# Editing an Antibody Interface Against an HPr Family Phosphocarrier Protein

Target, an HPr family phosphocarrier protein from Victivallis, whose residues carry no prefix below: MMAEELVKKIVTVSNVRGLHARPAAELSKLASGFQAEVTLEREDQQESPADCRSIMGLLMMAAGKNTRLRLCAVGPDAEEAARQICAYFESGFGENE

Starting antibody Fv, heavy chain (H:) and light chain (L:), each numbered sequentially: VH: EVQLVESGGGLVQPDGSLRLSCAVSGYTFGIFDIMNWIRQTPGKGLEWVASVNGEGYTSYNPSVKGRITISRDGSKNTFYLQMNSLRAEDTAVYYCAKLEVDDSYIALAVWGQGTLVTVSS VL: DIQLTQSPSSLSASVGDRVTITCRASKSSSVLGSLSFNWYQQKPGRAPKLLIYAASNLQSGVPSRFSGSGSGTDFTLTISSLQPEDFATYYCQQDTANGLTFGQGTKVEIK

Predicted structure:
């Protein structure tokens, strides 16, 4: 079996509305395109990490503007998964207001 | 109008298998939708069985995990519940129900009519 | 894991009475609390029907005598003036990251 990649990053929610229903659903779709398992966890809470494929898990974080999240990606394509998901956060989920 | 129609229920022997179907019409299932199977036993209330979102992410009630699989037919508006190793306690009316996810609410807004599964020898 | 306990499990009341049904969550979902809390009505032989969404919002087509309130761990469904067609079983429900949870139901009988 090929060795799996492990990627850890910090991402920040930058848009006014935060990680609401639309970006949560789009993140779920984006994450589902990779073999890697990608999780997010609020830096300011000791909760179980949310699976990025789970819309409900993402919403439960209540990640508003300026919330910092630990991203962990594990799998054969974890580098590319992390890159694309980080880019989505950096774009403000396409909502620059 | 959105409609959900369950089928595939019936009488089955203990330790048998059965496949339920949920056909969706009047609506194309998208990224904001989560399909659920909910069952109801006589004398007991409603119990969530399994969920699948538009991208294939699944969740299961621990009480059925390992025996029951939820799935979606490719790009079709049909959802399945594969039930294996059936037991008497699996006897119930099975509903499919669409959970609508919105910033104002998260609720089971549309339900099918239900299909009866009876597990008996 | 959140458990929902409804009270009472059944009741009988007269047409015109004010009926109150409570639902208590075993722990608070402060994140999605009210947003993910719902009430359903089920008549015999029928599928459940959404009545109240997000704890307090009336679903389209539901009579205004129905109302919902509450937050945290305590939620209430009220029927301000019970009608004969309100004979049904009522369920509370909450969405969580780990699935959906229903209360045990409250059967309402009209005297």
């Amino acid at each position: 079996m090929m060795a799996e990649e492990l990627v850890k990053k910090i991402v920040t929610v930058s848009n006014v509305r935060g990680l609401h229903a639309r970006p949560a659903a789009e993140l779920s779709k984006l994450a589902s395109g990779f073999q890697a398992e990608v999780t997010l966890e609020r830096e300011d809470q000791q909760e179980s990490p949310a699976d990025c494929r789970s819309i409900m898990g993402l919403l439960m974080m209540a990640a508003g503007k300026n919330t910092r999240l630990r991203l962990c990606a594990v799998g054969p394509d974890a580098e590319e998964a992390a890159r694309q998901i980080c880019a989505y956060f950096e774009s403000g989920f396409g909502e620059n207001e | 109008e959105v409609q959900l129609v369950e089928s595939g229920g019936g009488l089955v022997q203990p330790d048998g298998s059965l496949r339920l179907s949920c056909a969706v019409s009047g609506y194309t299932f998208g990224i904001f939708d989560i399909m659920n199977w909910i069952r109801q036993t006589p004398g007991k209330g409603l119990e969530w069985v399994a969920s699948v979102n538009g991208e294939g992410y699944t969740s299961y009630n621990p009480s059925v995990k390992g025996r029951i699989t939820i799935s979606r037919d490719g790009s079709k508006n049909t959802f399945y519940l594969q039930m294996n190793s059936l037991r008497a306690e699996d006897t119930a009316v099975y509903y499919c129900a669409k959970l609508e996810v919105d910033d104002s609410y998260i609720a089971l807004a549309v339900w099918g009519q239900g299909t009866l599964v009876t597990v008996s020898s | 894991d959140i458990q929902l306990t409804q009270s009472p499990s059944s009741l009988s009341a007269s047409v015109g009475d004010r009926v109150t049904i409570t639902c208590r969550a075993s722990k608070s979902s402060s994140v999605l609390g009210s947003l993910s809390f719902n009430w359903y009505q089920q008549k015999p032989g029928r599928a459940p029907k959404l009545l109240i969404y997000a704890a307090s919002n009336l679903q389209s087509g539901v009579p205004s005598r129905f109302s919902g309130s509450g937050s945290g761990t305590d939620f209430t469904l009220t029927i301000s003036s019970l009608q004969p067609e309100d004979f049904a079983t009522y369920y509370c429900q909450q969405d969580t990251a780990n699935g959906l949870t229903f209360g045990q139901g409250t059967k309402v009988e009209i005297k």

Every structure and every binding outcome described here was computed, not measured.

## 1. H:Phe32 and H:Asp103

Step 1 put leucine in place of H:Phe32 and methionine in place of H:Asp103. With both introduced, the predicted verdict was a large impairment, and the starting design stayed the best so far. H:Phe32 had rested on the target's Arg22 and Ala25. H:Asp103 had formed a salt bridge with Arg17 and hydrogen bonds to His20 and the backbone of Ala21. The variant had no reliable modelled pose. Methionine cannot replace a negative charge, which probably mattered, but the edits were not separated.

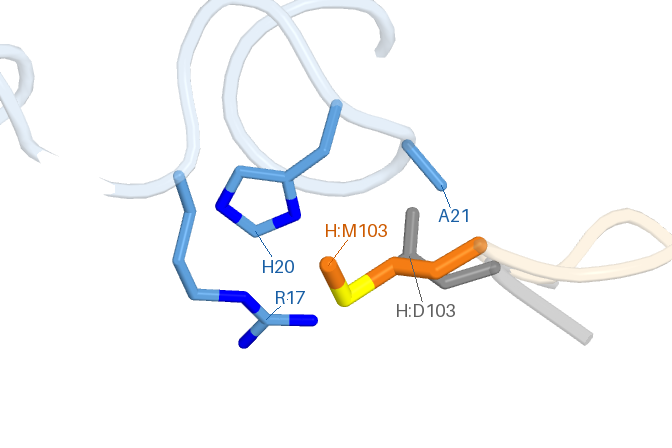
Methionine in place of H:Asp103, laid onto the earlier design's pose, near target Arg17, His20 and Ala21; old side chain gray, new one orange, target residues blue. Throughout, dashed lines are the polar contacts of just the one model drawn; the text follows the consensus of the predictions, so the two can differ.

## 2. H:Glu55

Step 2 tested serine in place of H:Glu55. Placed in the best design so far, it was predicted to shift binding strongly in the unfavorable direction, and it was dropped. H:Glu55 had lain against the target's Lys29 and Ser32. Serine is shorter and uncharged, so it may have given up an attraction to the lysine. The model offered no trustworthy pose to show what replaced it.

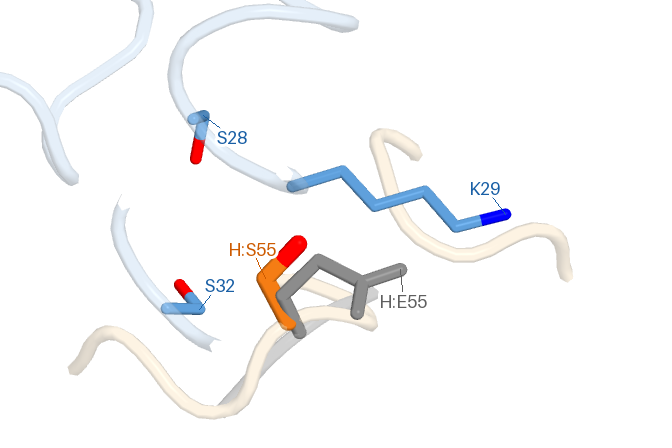
Serine in place of H:Glu55, laid onto the earlier design's pose, with target Ser28, Lys29 and Ser32.

## 3. H:Ile106

Step 3 placed threonine at H:Ile106. The model estimated that this edit greatly diminished binding, so isoleucine stayed. H:Ile106 had sat against the target's Met56, a contact between two greasy side chains. Threonine is similar in size but carries a hydroxyl, and that added polarity was probably unwelcome beside methionine. The variant's own placement could not be modelled with confidence.

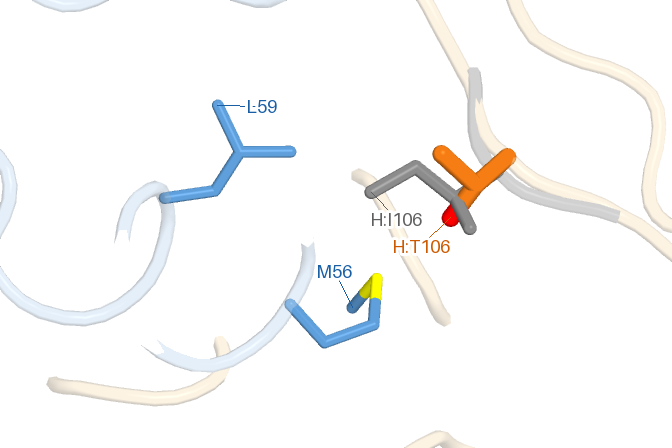
Threonine in place of H:Ile106, laid onto the earlier design's pose, with target Met56 and Leu59.

## 4. H:Glu55 and L:Leu32

Step 4 combined serine in place of H:Glu55 with phenylalanine in place of L:Leu32. Versus the best design so far, the pair was predicted to bind better, and both edits were carried forward. H:Ser55 now hydrogen-bonded to the target's Ser28, in exchange for the old contacts with Lys29 and Ser32. L:Phe32 kept leucine's contacts with Leu59 and Met60 and added Met56, which H:Ile34 also reached. Since the same serine had failed alone in step 2, the larger aromatic ring probably made the difference in its company; phenylalanine alone was not tried.

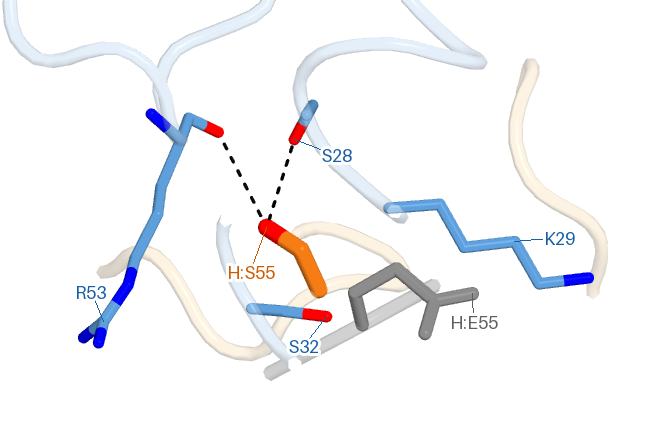
Serine in place of H:Glu55, with target Ser28, Lys29, Ser32 and Arg53.

## 5. H:Ile106 and L:Phe32

Step 5 paired serine in place of H:Ile106 with tryptophan in place of L:Phe32. The resulting interface was likely far worse than that of the best design so far, which was kept. H:Ser106 held no steady contact with the target, whereas isoleucine had covered Met56. L:Trp32 touched Ala21 and Leu59 but lost Met56 and Met60, and H:Ile31 lost Ala25. Serine's small, polar side chain plausibly contributed, though the two edits cannot be told apart.

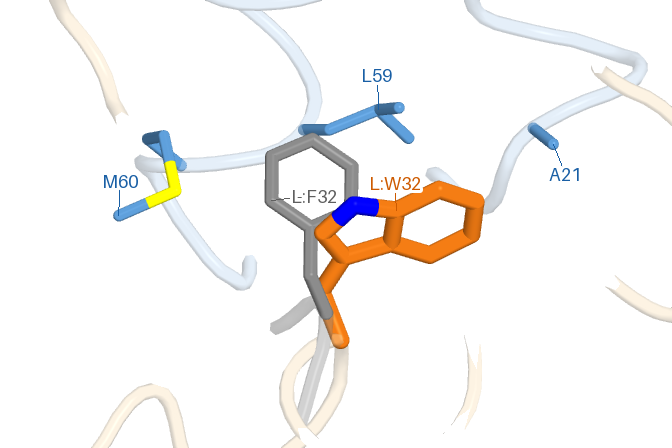
Tryptophan in place of L:Phe32, with the old binder laid onto the new pose, near target Ala21, Leu59 and Met60.

## 6. L:Phe32 and L:Ala97

Step 6 tried valine in place of L:Phe32 and methionine in place of L:Ala97. The predicted call was a strong reduction in binding, and neither edit was kept. L:Phe32 had spanned the target's Met56, Leu59 and Met60, while L:Ala97 had rested on Met60. Valine is much smaller than phenylalanine and methionine much larger than alanine, so either change of size could have disturbed the fit. No dependable pose emerged to decide between them.

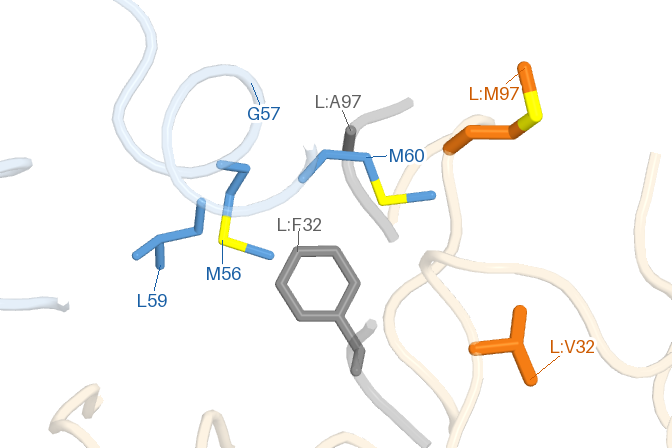
Valine in place of L:Phe32 and methionine in place of L:Ala97, laid onto the earlier design's pose, with target Met56, Gly57, Leu59 and Met60.

## 7. H:Ile106

Step 7 introduced lysine in place of H:Ile106. The predicted verdict was a large impairment, and the edit was rejected. Isoleucine had again been resting on the target's Met56. Lysine brings a positive charge to that greasy contact, and the likely cost is burying the charge without a partner. The variant's pose was too uncertain to show where the lysine went.

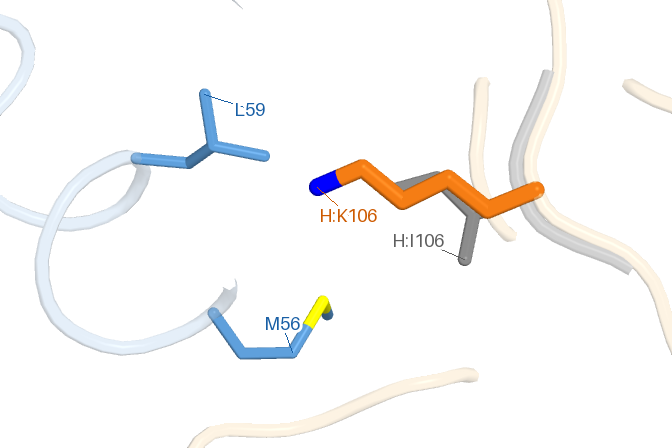
Lysine in place of H:Ile106, laid onto the earlier design's pose, with target Met56 and Leu59.

## 8. H:Ile106 and L:Val31

Step 8 put tyrosine in place of both H:Ile106 and L:Val31. Placed in the best design so far, the pair was predicted to shift binding strongly the wrong way, and both were discarded. H:Ile106 had touched the target's Met56, and L:Val31 had touched Ala62. Tyrosine is far bulkier than either original residue, so crowding is a reasonable suspicion at one site or both. The model settled on no credible pose.

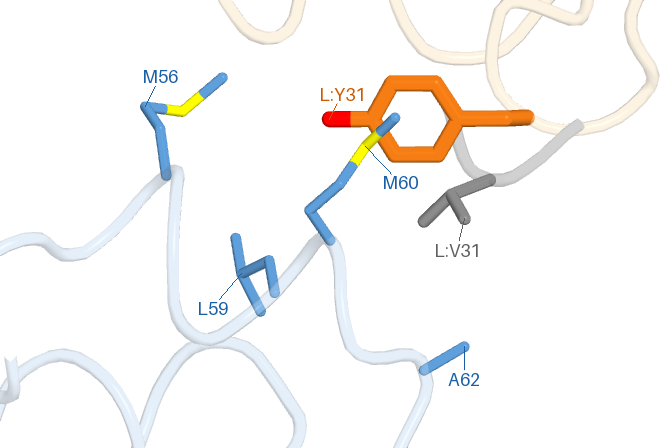
Tyrosine in place of L:Val31, laid onto the earlier design's pose, with target Met56, Leu59, Met60 and Ala62.

## 9. H:Asn53

Step 9 tested glutamine in place of H:Asn53. The model estimated that this single edit improved binding, and it was carried forward. Asparagine had hydrogen-bonded to the backbone of the target's Arg53. Glutamine kept that bond, added others to Ser28 and the backbone of Ile55, and lay against Ile55. It has the same amide on a longer side chain, which probably explains the wider reach. In exchange, H:Ser55 lost its contacts with Ser28, and H:Ile31 lost Lys29.

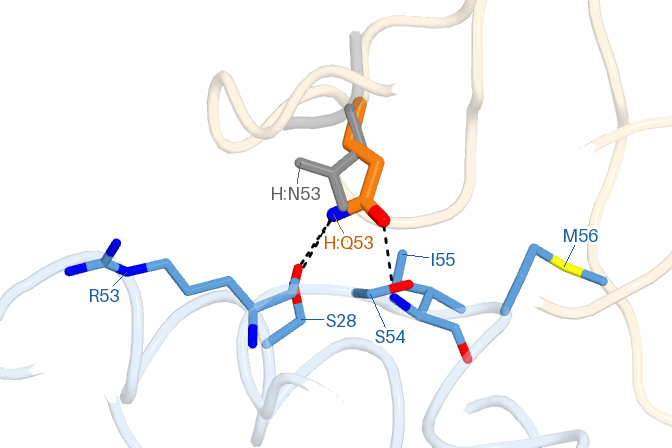
Glutamine in place of H:Asn53, with target Ser28, Arg53, Ser54, Ile55 and Met56.

## 10. H:Ile31 and L:Gln59

Step 10 combined leucine in place of H:Ile31 with glutamate in place of L:Gln59. Versus the best design so far, the pair was predicted to bind about equally well, so neither was adopted. H:Leu31 touched the target's Lys29 where isoleucine had touched Ala25. Position L:59 had no steady target contact before or after. Leucine and isoleucine are equal in size and equally greasy, which fits the small effect.

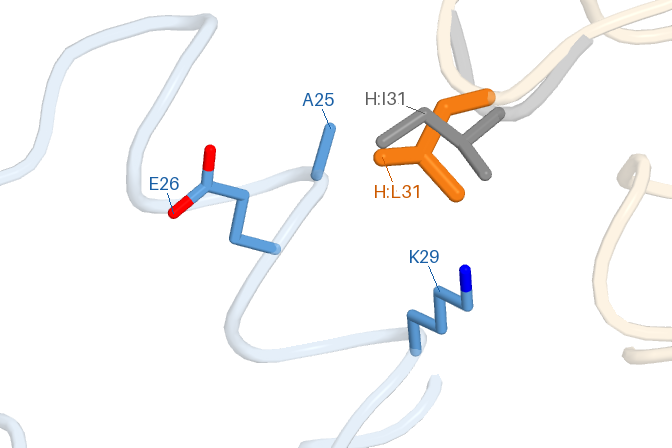
Leucine in place of H:Ile31, with target Ala25, Glu26 and Lys29.

## 11. H:Gln53 and L:Ser29

Step 11 placed leucine at H:Gln53 and valine at L:Ser29. The interface was likely far worse than that of the best design so far, and both edits were dropped. H:Gln53 had hydrogen-bonded to the target's Ser28 and to the backbones of Arg53 and Ile55; L:Ser29 had only grazed Met60. Leucine's side chain cannot form hydrogen bonds, so its loss of polarity is the likelier culprit, but valine was not tested separately and the pose was unreliable.

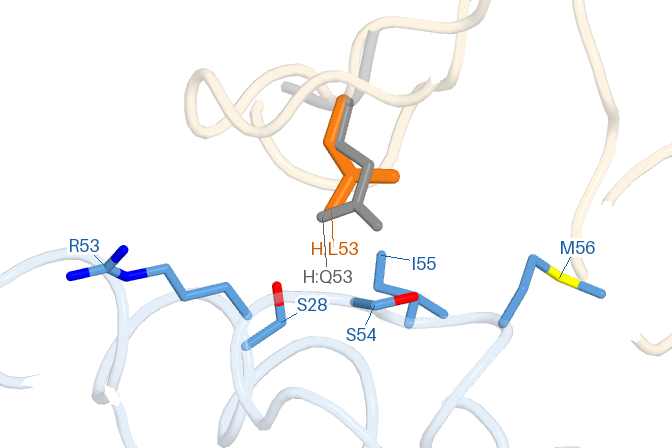
Leucine in place of H:Gln53, laid onto the earlier design's pose, with target Ser28, Arg53, Ser54, Ile55 and Met56.

## 12. H:Ile31

Step 12 tried leucine in place of H:Ile31 by itself. The predicted call was essentially no effect on binding, and isoleucine was retained. Leucine kept the contact with the target's Ala25 and added one with Lys29. That extra contact brought no clear predicted gain, perhaps because the two side chains are so alike.

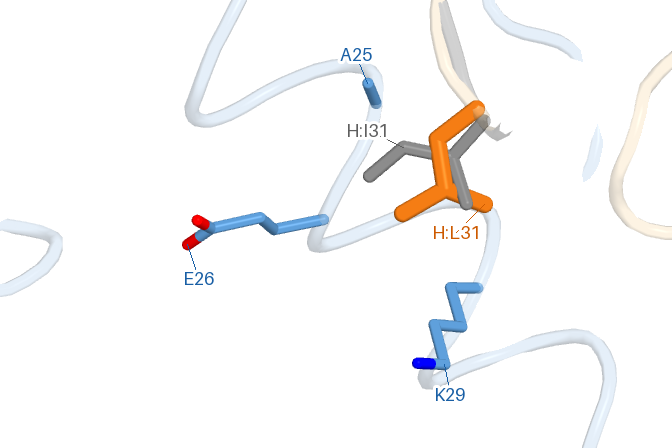
Leucine in place of H:Ile31, with target Ala25, Glu26 and Lys29.

## 13. H:Asp103

Step 13 introduced alanine in place of H:Asp103. The predicted verdict was a plain impairment, and aspartate was kept. It had hydrogen-bonded to the target's His20 and to the backbone of Ala21; alanine only brushed Ala21. H:Ile31 gained contacts with Glu26 and Lys29, evidently without making up the loss. With no other edit present, the result points to the aspartate's polar, charged group as useful here.

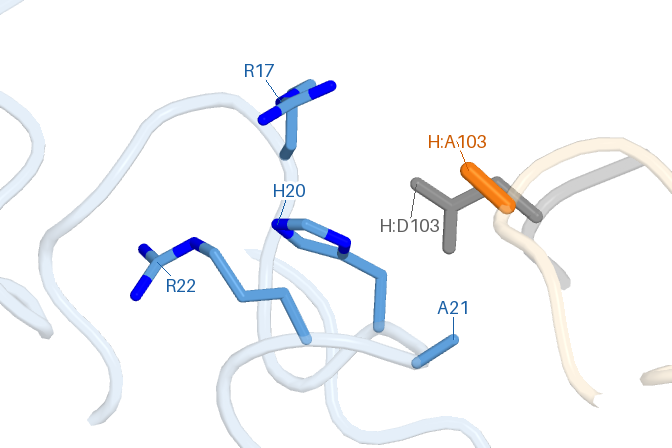
Alanine in place of H:Asp103, with target Arg17, His20, Ala21 and Arg22.

## 14. H:Ile31 and L:Ser36

Step 14 paired leucine in place of H:Ile31 with glycine in place of L:Ser36. Placed in the best design so far, the two were predicted to leave binding about where it was, and neither was carried forward. H:Leu31 exchanged the target's Ala25 for Lys29. L:Ser36 had made only a faint contact with Met60, so glycine had little to lose. L:Phe32 gained Met56.

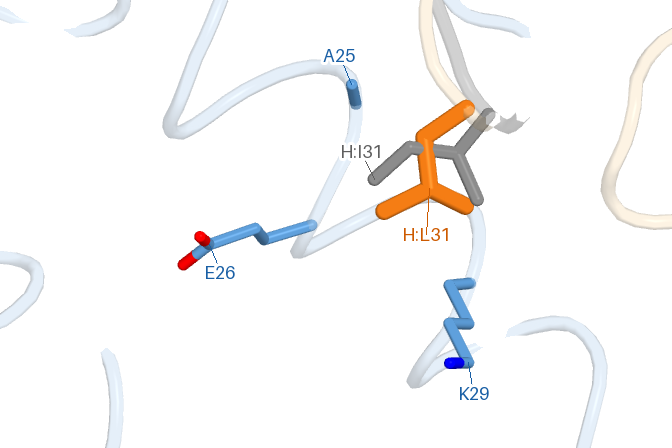
Leucine in place of H:Ile31, with target Ala25, Glu26 and Lys29.

## 15. L:Ser36

Step 15 tested glycine in place of L:Ser36 alone. The model estimated no real change in binding, and serine stayed. Its slight touch on the target's Met60 disappeared, while H:Ile31 gained Glu26 and Lys29. Serine's small side chain was apparently contributing little at this position.

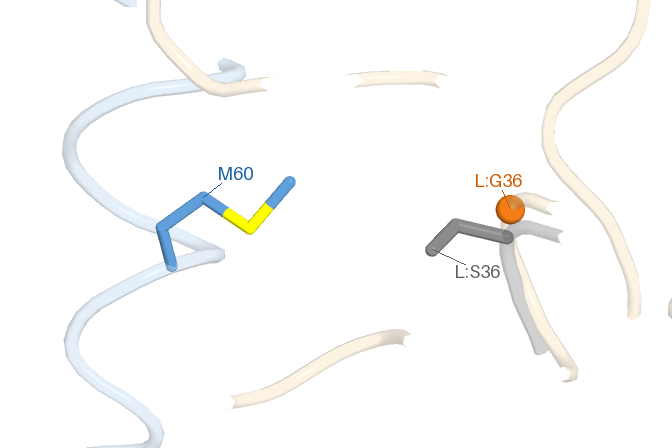
Glycine in place of L:Ser36, with target Met60.

## 16. H:Ser55 and L:Ser36

Step 16 combined asparagine in place of H:Ser55 with phenylalanine in place of L:Ser36. Versus the best design so far, the pair was predicted to bind better, and both edits were carried forward. H:Asn55 hydrogen-bonded to the backbones of the target's Ser28 and Arg53 and rested on Ser32, all of which serine had merely skimmed. L:Phe36 covered Met56 and Met60. An amide for hydrogen bonding and a large greasy ring both plausibly helped, but their shares are unknown. H:Gln53 lost its bond to Ser28, and L:Phe32 lost Met60.

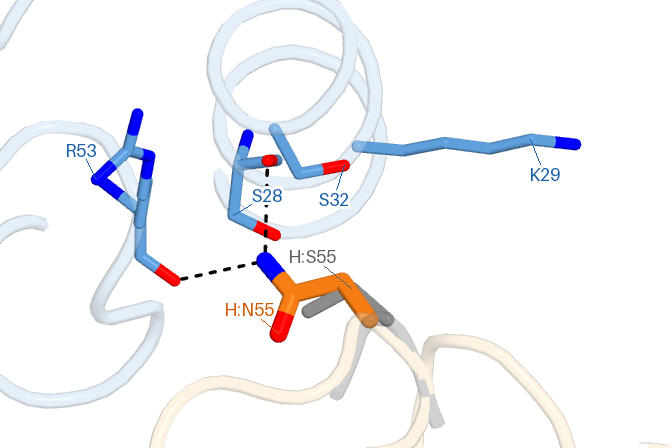
Asparagine in place of H:Ser55, with target Ser28, Lys29, Ser32 and Arg53.

## 17. H:Val101 and L:Ala97

Step 17 put aspartate in place of H:Val101 and tryptophan in place of L:Ala97. The interface was likely far worse than that of the best design so far, and both edits were rejected. H:Val101 had rested on the target's Ile55, and L:Ala97 on Met60. A charge beside isoleucine and a bulky ring in place of alanine are both plausible faults. Without a solid pose, neither can be singled out.

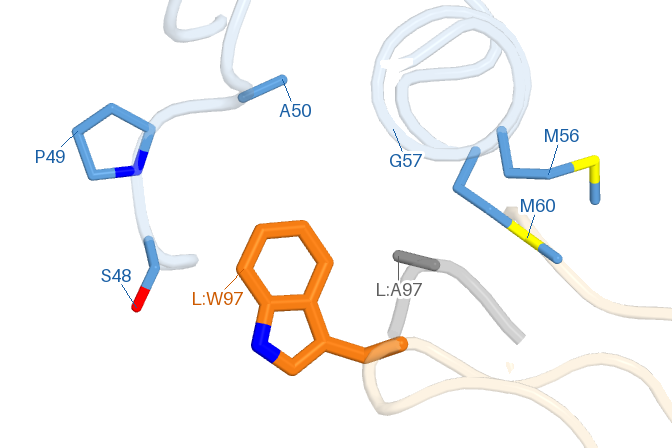
Tryptophan in place of L:Ala97, laid onto the earlier design's pose, with target Ser48, Pro49, Ala50, Met56, Gly57 and Met60.

## 18. H:Tyr57 and H:Ile106

Step 18 tried glutamine in place of H:Tyr57 and leucine in place of H:Ile106. The predicted call was a strong reduction in binding, and neither edit was kept. H:Gln57 still met the target's Asp51, Arg53 and Ser54, as tyrosine had. H:Leu106 lost Met56 and only skimmed Ala21 and Leu59. The whole pose shifted, and H:Ile31 and H:Phe32 lost contacts with the helix residues Ala25, Lys29 and Arg22. The contacts do not show which edit caused the shift.

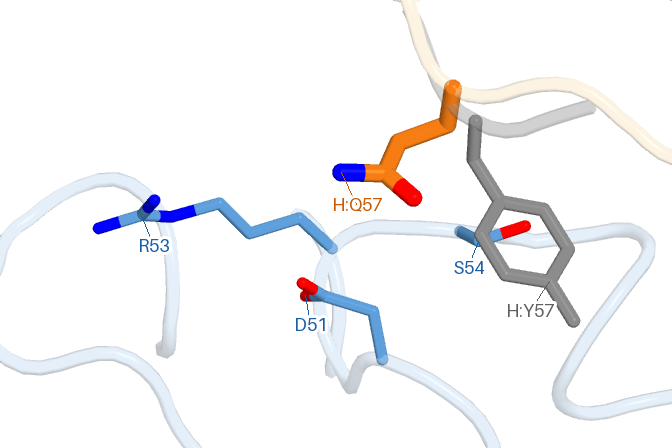
Glutamine in place of H:Tyr57, with the old binder laid onto the new pose, near target Asp51, Arg53 and Ser54.

## The best design overall

The design from step 16 finished as the best, predicted to bind far better than the start. It differs by glutamine at H:53, asparagine at H:55, and phenylalanine at both L:32 and L:36.

Final antibody Fv, heavy and light chains: VH: EVQLVESGGGLVQPDGSLRLSCAVSGYTFGIFDIMNWIRQTPGKGLEWVASVQGNGYTSYNPSVKGRITISRDGSKNTFYLQMNSLRAEDTAVYYCAKLEVDDSYIALAVWGQGTLVTVSS VL: DIQLTQSPSSLSASVGDRVTITCRASKSSSVFGSLFFNWYQQKPGRAPKLLIYAASNLQSGVPSRFSGSGSGTDFTLTISSLQPEDFATYYCQQDTANGLTFGQGTKVEIK

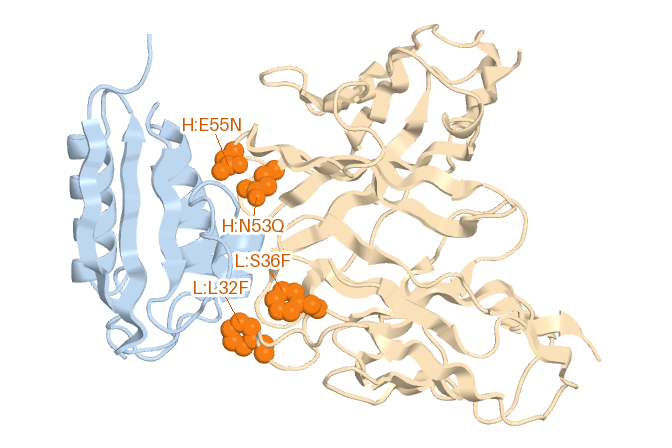
The whole final complex, target pale blue and binder pale orange, with the side chains that differ from the start as orange spheres.

## What this target wants from a binder

The predictions favor greasy side chains over the target's Ile55, Met56, Leu59 and Met60. H:Ile106 is the firmest case: threonine and lysine each failed alone, and serine, tyrosine and leucine failed in company. Phenylalanine at L:32 and L:36 came with predicted gains, though always alongside another edit. Alanine at L:97 is best left small, with the caution that larger residues there were tested only in pairs.

Around Ser28, Arg53 and Ile55, the predictions favor side chains that can hydrogen-bond. Glutamine at H:53 earned its place alone. Asparagine at H:55 did well beside L:Phe36, while serine at H:55 depended on its setting. Near Arg17 and His20, they favor keeping the acid at H:Asp103, since alanine alone weakened predicted binding.

H:31 tolerates leucine or isoleucine. What to avoid is charge or added polarity against the methionines, and, more tentatively, greasy replacements where hydrogen bonds reach the target's backbone.